The target is the ribosomal protein S18 acetylase RimI from Cohaesibacter.

Target sequence: MSYRLRSATLSDFEALVHLSVLSFSSGLSGAYAPDLIEQSVPFISQVSKPLIQSGQLYVAEADDDLLVGAGGWSRDYHGLPSVAGVGHIRQFVVHPDWMRHGIGRALFDRCLNAAPDIVQFDCQASLSGMSFYHSLGFEAVCEDEVELPNGIIFPTYLMRYCRPADR

Starting antibody Fv (heavy chain H:, light chain L:, each numbered sequentially): VH: QVQLQQSGAELVRPGTSVKMSCKAAGYTLDVLFMGWIKQRPGHGLEWIGDIYLNTGFTNYNEKFKVKATLTADTSSVTAYMQLSSLTSEDSAIYYCTRGLPNVSQYWGQGTLVTVSA VL: DIVMTQSPSSLAMSVGQKVTLSCKSSQSLYNSLTDDDQLAWYQQKPGQSPKMLVYFVDFRHSGVPDRFIGSGSGTDFTLTISSVQAEDLADYFCQQIFRTPTTFGAGTKLELK

Computed backbone of the complex, before any changes:
Amino acid sequence: MSYRLRSATLSDFEALVHLSVLSFSSGLSGAYAPDLIEQSVPFISQVSKPLIQSGQLYVAEADDDLLVGAGGWSRDYHGLPSVAGVGHIRQFVVHPDWMRHGIGRALFDRCLNAAPDIVQFDCQASLSGMSFYHSLGFEAVCEDEVELPNGIIFPTYLMRYCRPADR
Amino acid sequence: QVQLQQSGAELVRPGTSVKMSCKAAGYTLDVLFMGWIKQRPGHGLEWIGDIYLNTGFTNYNEKFKVKATLTADTSSVTAYMQLSSLTSEDSAIYYCTRGLPNVSQYWGQGTLVTVSA
Amino acid sequence: DIVMTQSPSSLAMSVGQKVTLSCKSSQSLYNSLTDDDQLAWYQQKPGQSPKMLVYFVDFRHSGVPDRFIGSGSGTDFTLTISSVQAEDLADYFCQQIFRTPTTFGAGTKLELK
């Protein structure tokens, strides 16, 4: 099975939402109660139009133009001012049938290559995604949470990646 | 081309129930959020709730949680809404919708419900 | 519940004129998860079901003409029709999609004069 990476465009918007719903609907089991998953998926699967427009959301595309992964980065987060050298990992998902094909790592490597001035990446990871971020070299920082539009609290974990010193 | 085909108009008596249907035809995306919206003259548009067809999970406007029951049949790609204990205030056009989560991108033709003594 | 207030309630315009419709929410519709405002606009012609025009303020739905332009942020939103056509005569509704229950404005009726 093969795939290629590219930047997302607004024509991908509906396909990206579809990919996010598939990924979260299957990928959160075991870490979250089933009722919490069902109540959260409509909101955590939302896709950022500004992130697409920035050119910093990347997609993995298989044959027949099927989106099988997505992930990106930004300098700002939740409307807060940016901090020099700090970036934020945004909207990482992989199609359930394409897991363990290195797609998540490929997407993260694309983010690293696009942002050489970023020395630290922070991520609000789902509890089920923590092992993936550990495998990339992220370390757990602290428990966190996201309040969803319907008032539900979705537990997360703040994780952090620091670039190795390069000499 | 996505079409939403709703069941026909209903003339019913107060205190009874009615069940209407909405079939999605022509396109089979795995994301199947279908919603219901009430329209009355003078009361505008009111969201009733939605259902995720794959799991049967429902999300209701609290105002309608006793009045309306949403169900679905994933094999026929059909959503259903039952309205119970009908009163004259339930006389309205009821639209089904389909789209992205929380976004009503496509609308059916509407089902007119008339509650008359 | 978030209250959506539309103005004017009705408006008469000539073909080719620029029209601006207002929609105000009782609280901010900004969603920090997506860095956008959670508002949609719909058109409803007489005897027809509503049709989505834009969502997330300014993201035009497939097949919607370029003359329909959404804008705004926070609590104040507009739909602009840059050059009104005869087929644009309809009721126009805004909807907040930020919090449950999602709610609609009362509408603006656009008439040709």

All structures and outcomes here are computed, not measured by experiment.

## Mutant 1: Light CDR3

Problem: L:Arg99 hydrogen-bonds to the backbone of target Pro149, while L:Thr100 only grazes the target. What do L:p.Arg99Gln and L:p.Thr100Phe do?

Solution: Predicted binding is improved, making this the baseline. L:Gln99 loses the bond, but L:Phe100 lies against target Pro42 and Phe43, and its backbone bonds to Asn150. Covering that nonpolar patch probably helps, though neither substitution is tested alone.

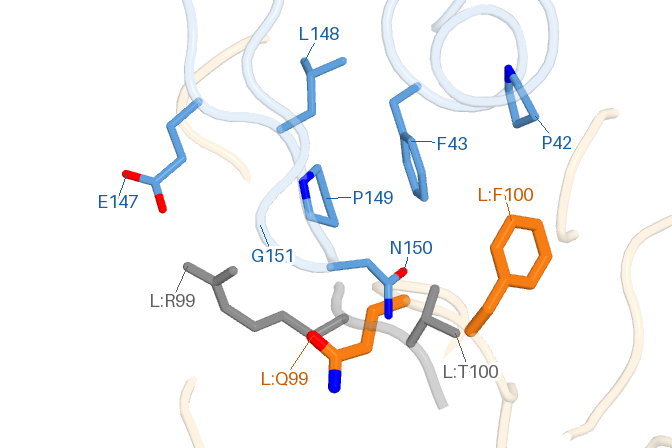
L:p.Arg99Gln and L:p.Thr100Phe near target Pro42, Phe43, Pro149 and Asn150, with old side chains gray, new ones orange and target residues blue. Here and below, any dashes link polar atoms that lie close in one sampled model; the discussion ignores those that don't recur across predictions.

## Mutant 2: Light CDR1

Problem: L:Asp36 skims target Val47, and L:Gln38 skims Gln46. How do L:p.Asp36His and L:p.Gln38Leu fare?

Solution: Computed binding goes down sharply, so the baseline stays. L:His36 reaches target Phe13, Ser48 and Lys49, while L:Leu38 remains marginal. However, H:Leu100 loses target Phe13, and L:Asp35 loses its salt bridge to Arg90. The ring may displace its neighbours.

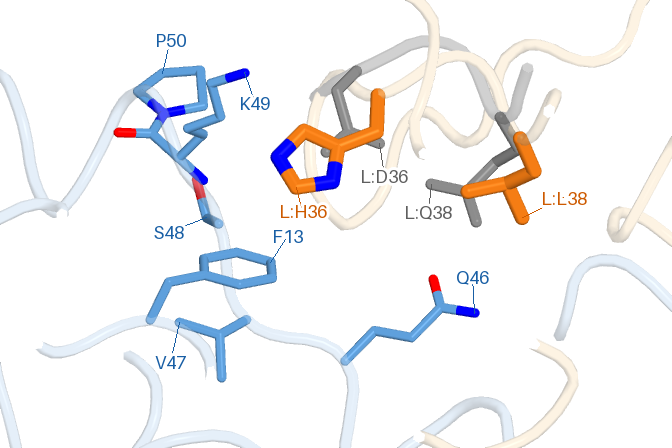
L:p.Asp36His and L:p.Gln38Leu beside target Phe13 and Gln46 to Pro50.

## Mutant 3: Heavy CDR2 and CDR3

Problem: H:Thr55 brushes target Glu38, and H:Asn102 brushes Pro42, Phe43 and Gln46. What follows from H:p.Thr55Phe and H:p.Asn102Phe?

Solution: The mutant comes out ahead in the prediction and becomes the baseline. H:Phe55 covers target Leu22, Ser25 and Ser26, and H:Phe102 meets Pro42 and Phe43. Together, the rings probably bury helix surface that the small polar residues left exposed.

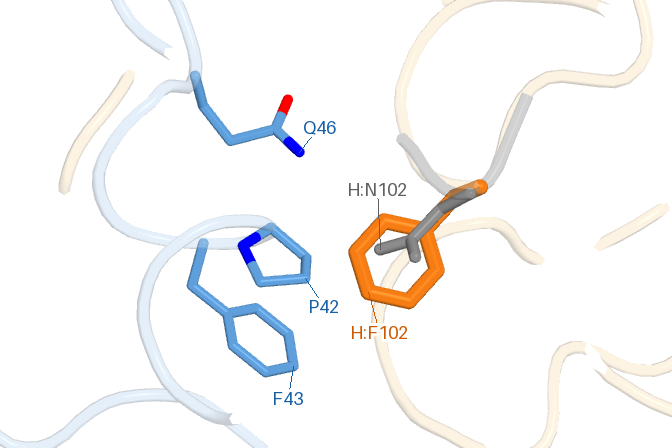
H:p.Asn102Phe near target Pro42, Phe43 and Gln46.

## Mutant 4: Heavy CDR1 and CDR2

Problem: H:Phe33 rests on target Val21, and H:Phe57 on Ser25, Ile37 and Glu38. Do H:p.Phe33Tyr and H:p.Phe57Met matter?

Solution: Predicted binding is essentially unchanged, and the baseline stands. H:Tyr33 adds target Pro42, while H:Met57 trades Ser25 and Ile37 for Val41. Gains and losses may cancel.

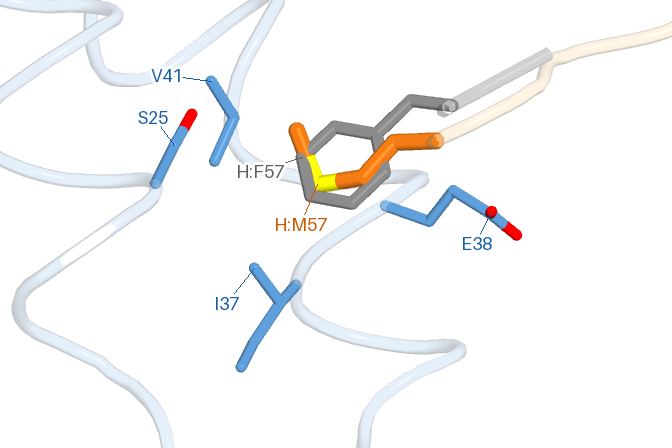
H:p.Phe57Met among target Ser25, Ile37, Glu38 and Val41.

## Mutant 5: Heavy CDR2 and CDR3

Problem: H:Phe55 contacts target Leu22, Ser25 and Ser26, and H:Pro101 contacts Val21 and Pro42. What about H:p.Phe55Tyr with H:p.Pro101Leu?

Solution: This pair falls far behind in the prediction and is dropped. H:Tyr55 loses target Ser26, and H:Leu101 shifts from Val21 to Val17 and Gln46, keeping Pro42. Proline's rigidity may hold the loop in shape, or the added hydroxyl may fit poorly.

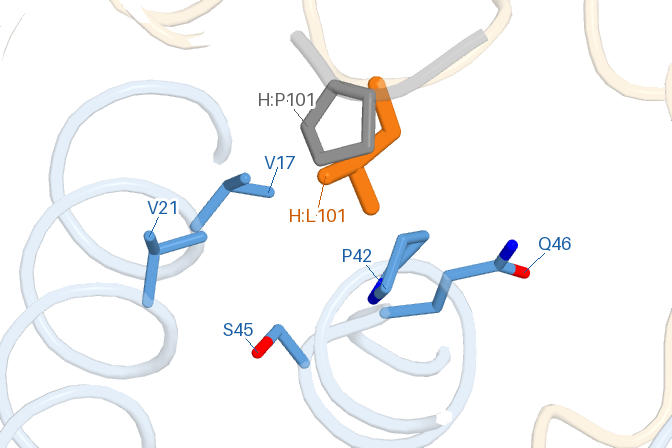
H:p.Pro101Leu near target Val17, Val21, Pro42 and Gln46.

## Mutant 6: Heavy CDR1 and CDR2

Problem: H:Phe33 and H:Tyr52 both lean on target Val21. What happens with H:p.Phe33Trp and H:p.Tyr52Phe?

Solution: Computed binding holds about level, so neither is kept. Both rings retain target Val21, and H:Trp33 also reaches Val41 and Pro42. Extra ring size seems to add little, and the hydroxyl of H:Tyr52 looks dispensable.

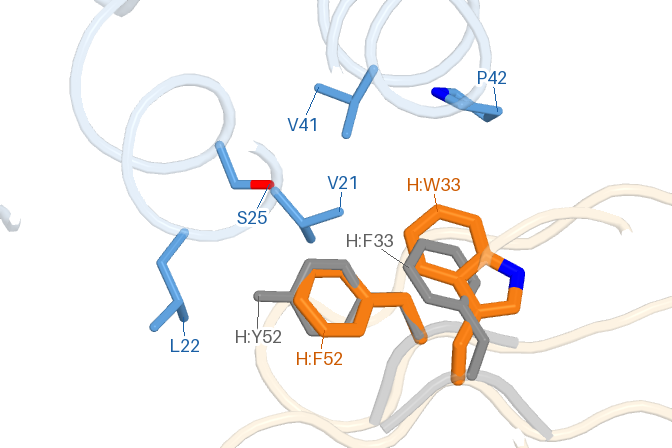
H:p.Phe33Trp and H:p.Tyr52Phe around target Val21, Val41 and Pro42.

## Mutant 7: Light CDR1 and CDR3

Problem: L:Asp36 sits at the edge of target Lys49 and Pro50, and L:Phe98 rests on Pro149. How do L:p.Asp36Glu and L:p.Phe98Met compare?

Solution: The prediction shows no real change, and the baseline remains. The longer L:Glu36 forms a salt bridge with target Lys49, while L:Met98 only grazes Pro149. The new bridge may be offset by looser packing.

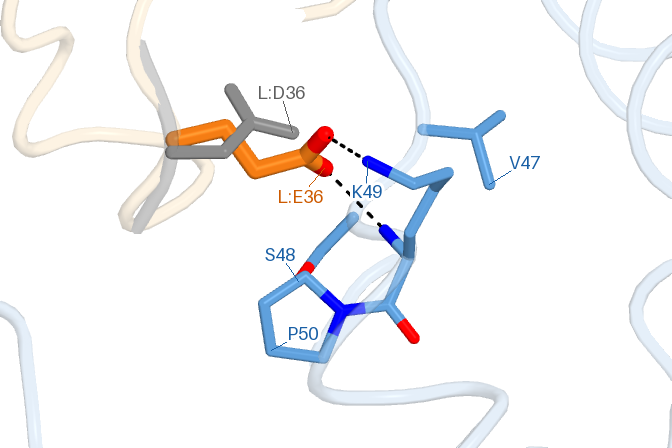
L:p.Asp36Glu beside target Lys49 and Pro50.

## Mutant 8: Heavy CDR2 and light CDR1

Problem: H:Tyr52 contacts target Val21. L:Leu33 touches target His78 and Val146, with a backbone bond to Arg90. What do H:p.Tyr52Ser and L:p.Leu33Glu bring?

Solution: Predicted binding is reduced, and both are discarded. H:Ser52 has no lasting target contact, whereas L:Glu33 keeps the same partners and hydrogen-bonds to His78. Losing the ring on Val21 is a likely cost, though the new charge could contribute.

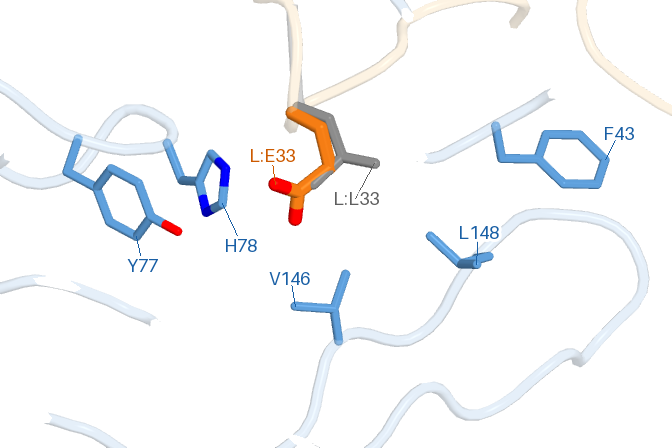
L:p.Leu33Glu near target His78 and Val146.

## Mutant 9: Heavy CDR3 and light CDR1

Problem: H:Phe102 covers target Pro42 and Phe43, while L:Asp36 skims Lys49 and Pro50. Where do H:p.Phe102Ile and L:p.Asp36Leu lead?

Solution: Computed binding goes down, leaving the baseline in place. H:Ile102 keeps both partners. L:Leu36 reaches target Phe13 and Lys49, but L:Leu33 loses its bond to Arg90. As in mutant 2, an uncharged residue approaching Phe13 may disturb this loop, although losing the ring of H:Phe102 could also matter.

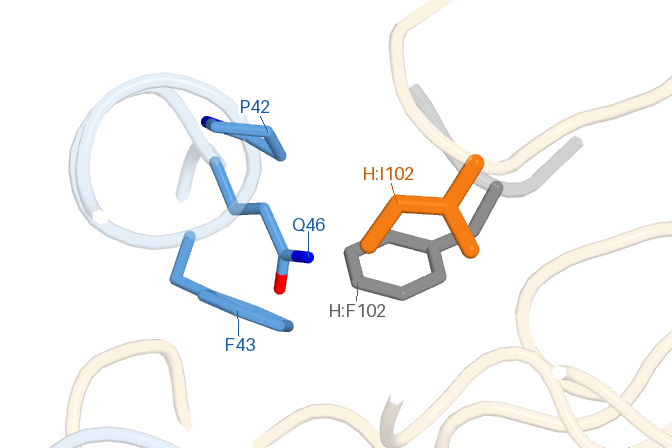
H:p.Phe102Ile against target Pro42 and Phe43.

## Mutant 10: Light CDR1 and CDR2

Problem: L:Asp35 pairs with target Arg90 but lies near the like-charged Asp76. L:Phe59 touches target Leu10, Phe13 and Lys49. What results from L:p.Asp35Gly and L:p.Phe59Leu?

Solution: Predicted binding is improved, and this becomes the baseline. L:Gly35 gives up both the salt bridge and the repulsion, and L:Leu59 keeps target Phe13 and Lys49. L:Asp36 now bonds to the Lys49 backbone. Charge relief or added loop flexibility may be responsible, but neither substitution is isolated.

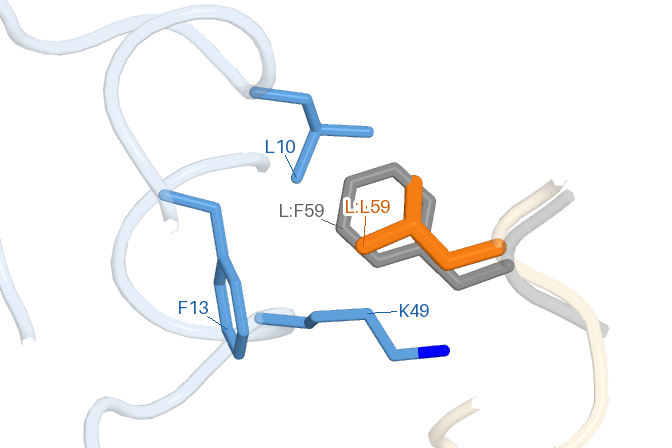
L:p.Phe59Leu near target Leu10, Phe13 and Lys49.

## Mutant 11: Light CDR1 and CDR3

Problem: L:Leu33 contacts target His78, Val146 and Arg90, and L:Phe98 contacts Pro149. What is the effect of L:p.Leu33Asn and L:p.Phe98Leu?

Solution: The mutant roughly ties with the baseline in the prediction and is set aside. L:Asn33 loses target Val146 and Arg90 but hydrogen-bonds to His78 and the Glu147 backbone, which may compensate. L:Leu98 still covers Pro149.

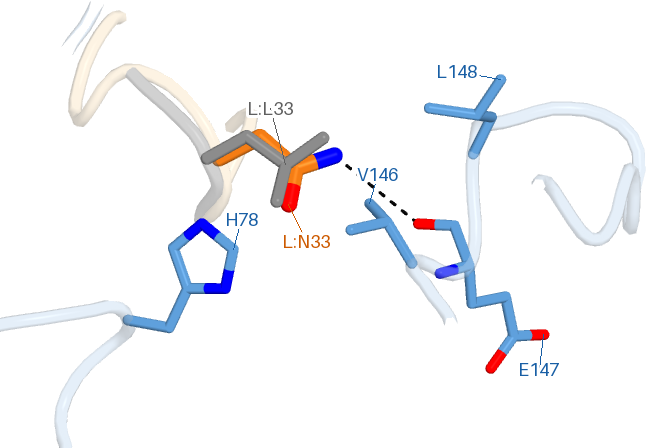
L:p.Leu33Asn beside target His78, Val146 and Glu147.

## Mutant 12: Heavy and light CDR2

Problem: H:Gly56 grazes target Glu38. L:Phe56 lies on target Phe13, and its backbone bonds to Lys49. How do H:p.Gly56Leu and L:p.Phe56Tyr perform?

Solution: Computed binding barely moves, so the baseline stays. H:Leu56 remains peripheral, and L:Tyr56 adds packing against target Lys49. Both rings probably serve Phe13 similarly.

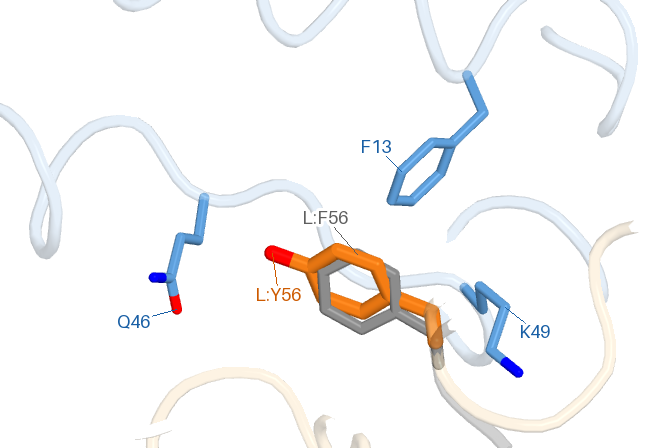
L:p.Phe56Tyr near target Phe13 and Lys49.

## Mutant 13: Heavy and light CDR3

Problem: H:Gln105 hydrogen-bonds to target Glu14, and L:Phe100 contacts Pro42, Phe43 and Asn150. What do H:p.Gln105Asn and L:p.Phe100His change?

Solution: Predicted binding is about unchanged, and neither is adopted. The shorter H:Asn105 loses its bond, while L:His100 preserves phenylalanine's contacts. A flat ring may suffice there, even a polar one.

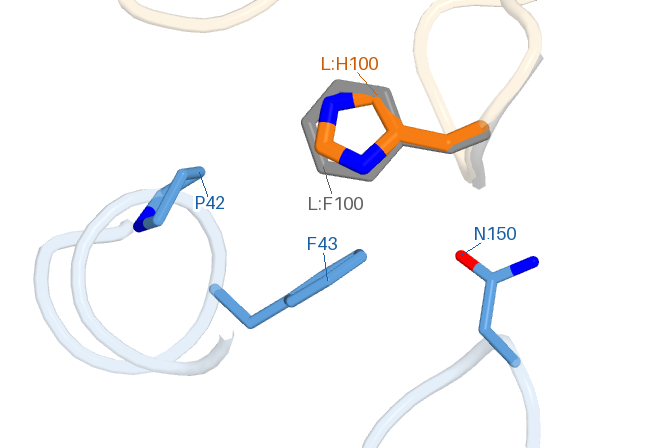
L:p.Phe100His with target Pro42, Phe43 and Asn150.

## Mutant 14: Heavy CDR1 and CDR3

Problem: H:Leu32 has no stable target contact, and H:Gln105 bonds to target Glu14. What comes of H:p.Leu32His and H:p.Gln105Leu?

Solution: The prediction is about even, and the baseline is retained. H:His32 also stays clear of the target, and H:Leu105 rests against Glu14 without bonding. Alongside mutant 13, this suggests that hydrogen bond contributes little.

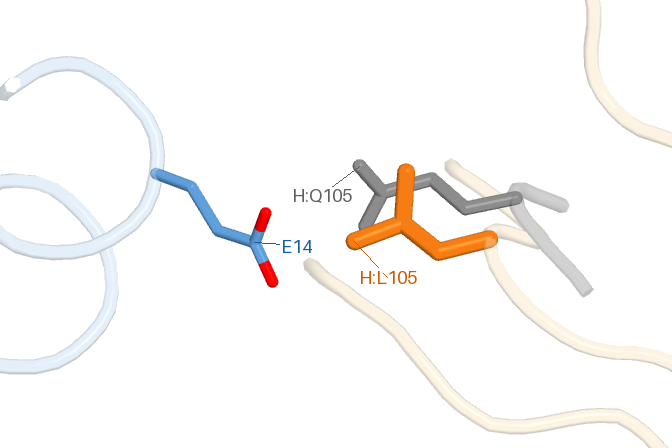
H:p.Gln105Leu beside target Glu14.

## The resulting design

The best design is mutant 10, which also carries the substitutions of mutants 1 and 3. It comes out far ahead of the start in the prediction, with a confidently modelled interface.

Final sequence: VH: QVQLQQSGAELVRPGTSVKMSCKAAGYTLDVLFMGWIKQRPGHGLEWIGDIYLNFGFTNYNEKFKVKATLTADTSSVTAYMQLSSLTSEDSAIYYCTRGLPFVSQYWGQGTLVTVSA VL: DIVMTQSPSSLAMSVGQKVTLSCKSSQSLYNSLTGDDQLAWYQQKPGQSPKMLVYFVDLRHSGVPDRFIGSGSGTDFTLTISSVQAEDLADYFCQQIFQFPTTFGAGTKLELK

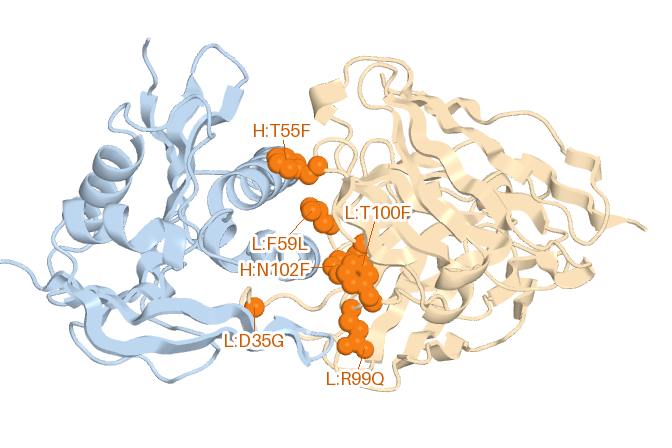
The final complex, with the target pale blue, the binder pale orange and side chains that differ from the start as orange spheres.

## What this target wants

The predictions favor rings on the target's helices: L:Phe100 (or histidine) and H:Phe102 over Pro42 and Phe43, H:Phe55 over Leu22 to Ser26, and aromatics at H:33 and H:52 beside H:Pro101 on Val21. Target Phe13 takes a ring at L:56 and leucine at L:59.

Around target Lys49, they favor acidic residues at L:36 and the retained L:Asp58, along with backbone hydrogen bonds. Glycine at L:35 avoids placing an acid near target Asp76. H:105 and L:98 appear tolerant.

Because substitutions came in pairs, the cautions are tentative. The predictions argue against histidine or leucine at L:36, and against the pairings that shrink H:Tyr52 or replace H:Pro101 or H:Phe102. Added contacts alone do not ensure better predicted binding, especially when neighbouring ones are lost.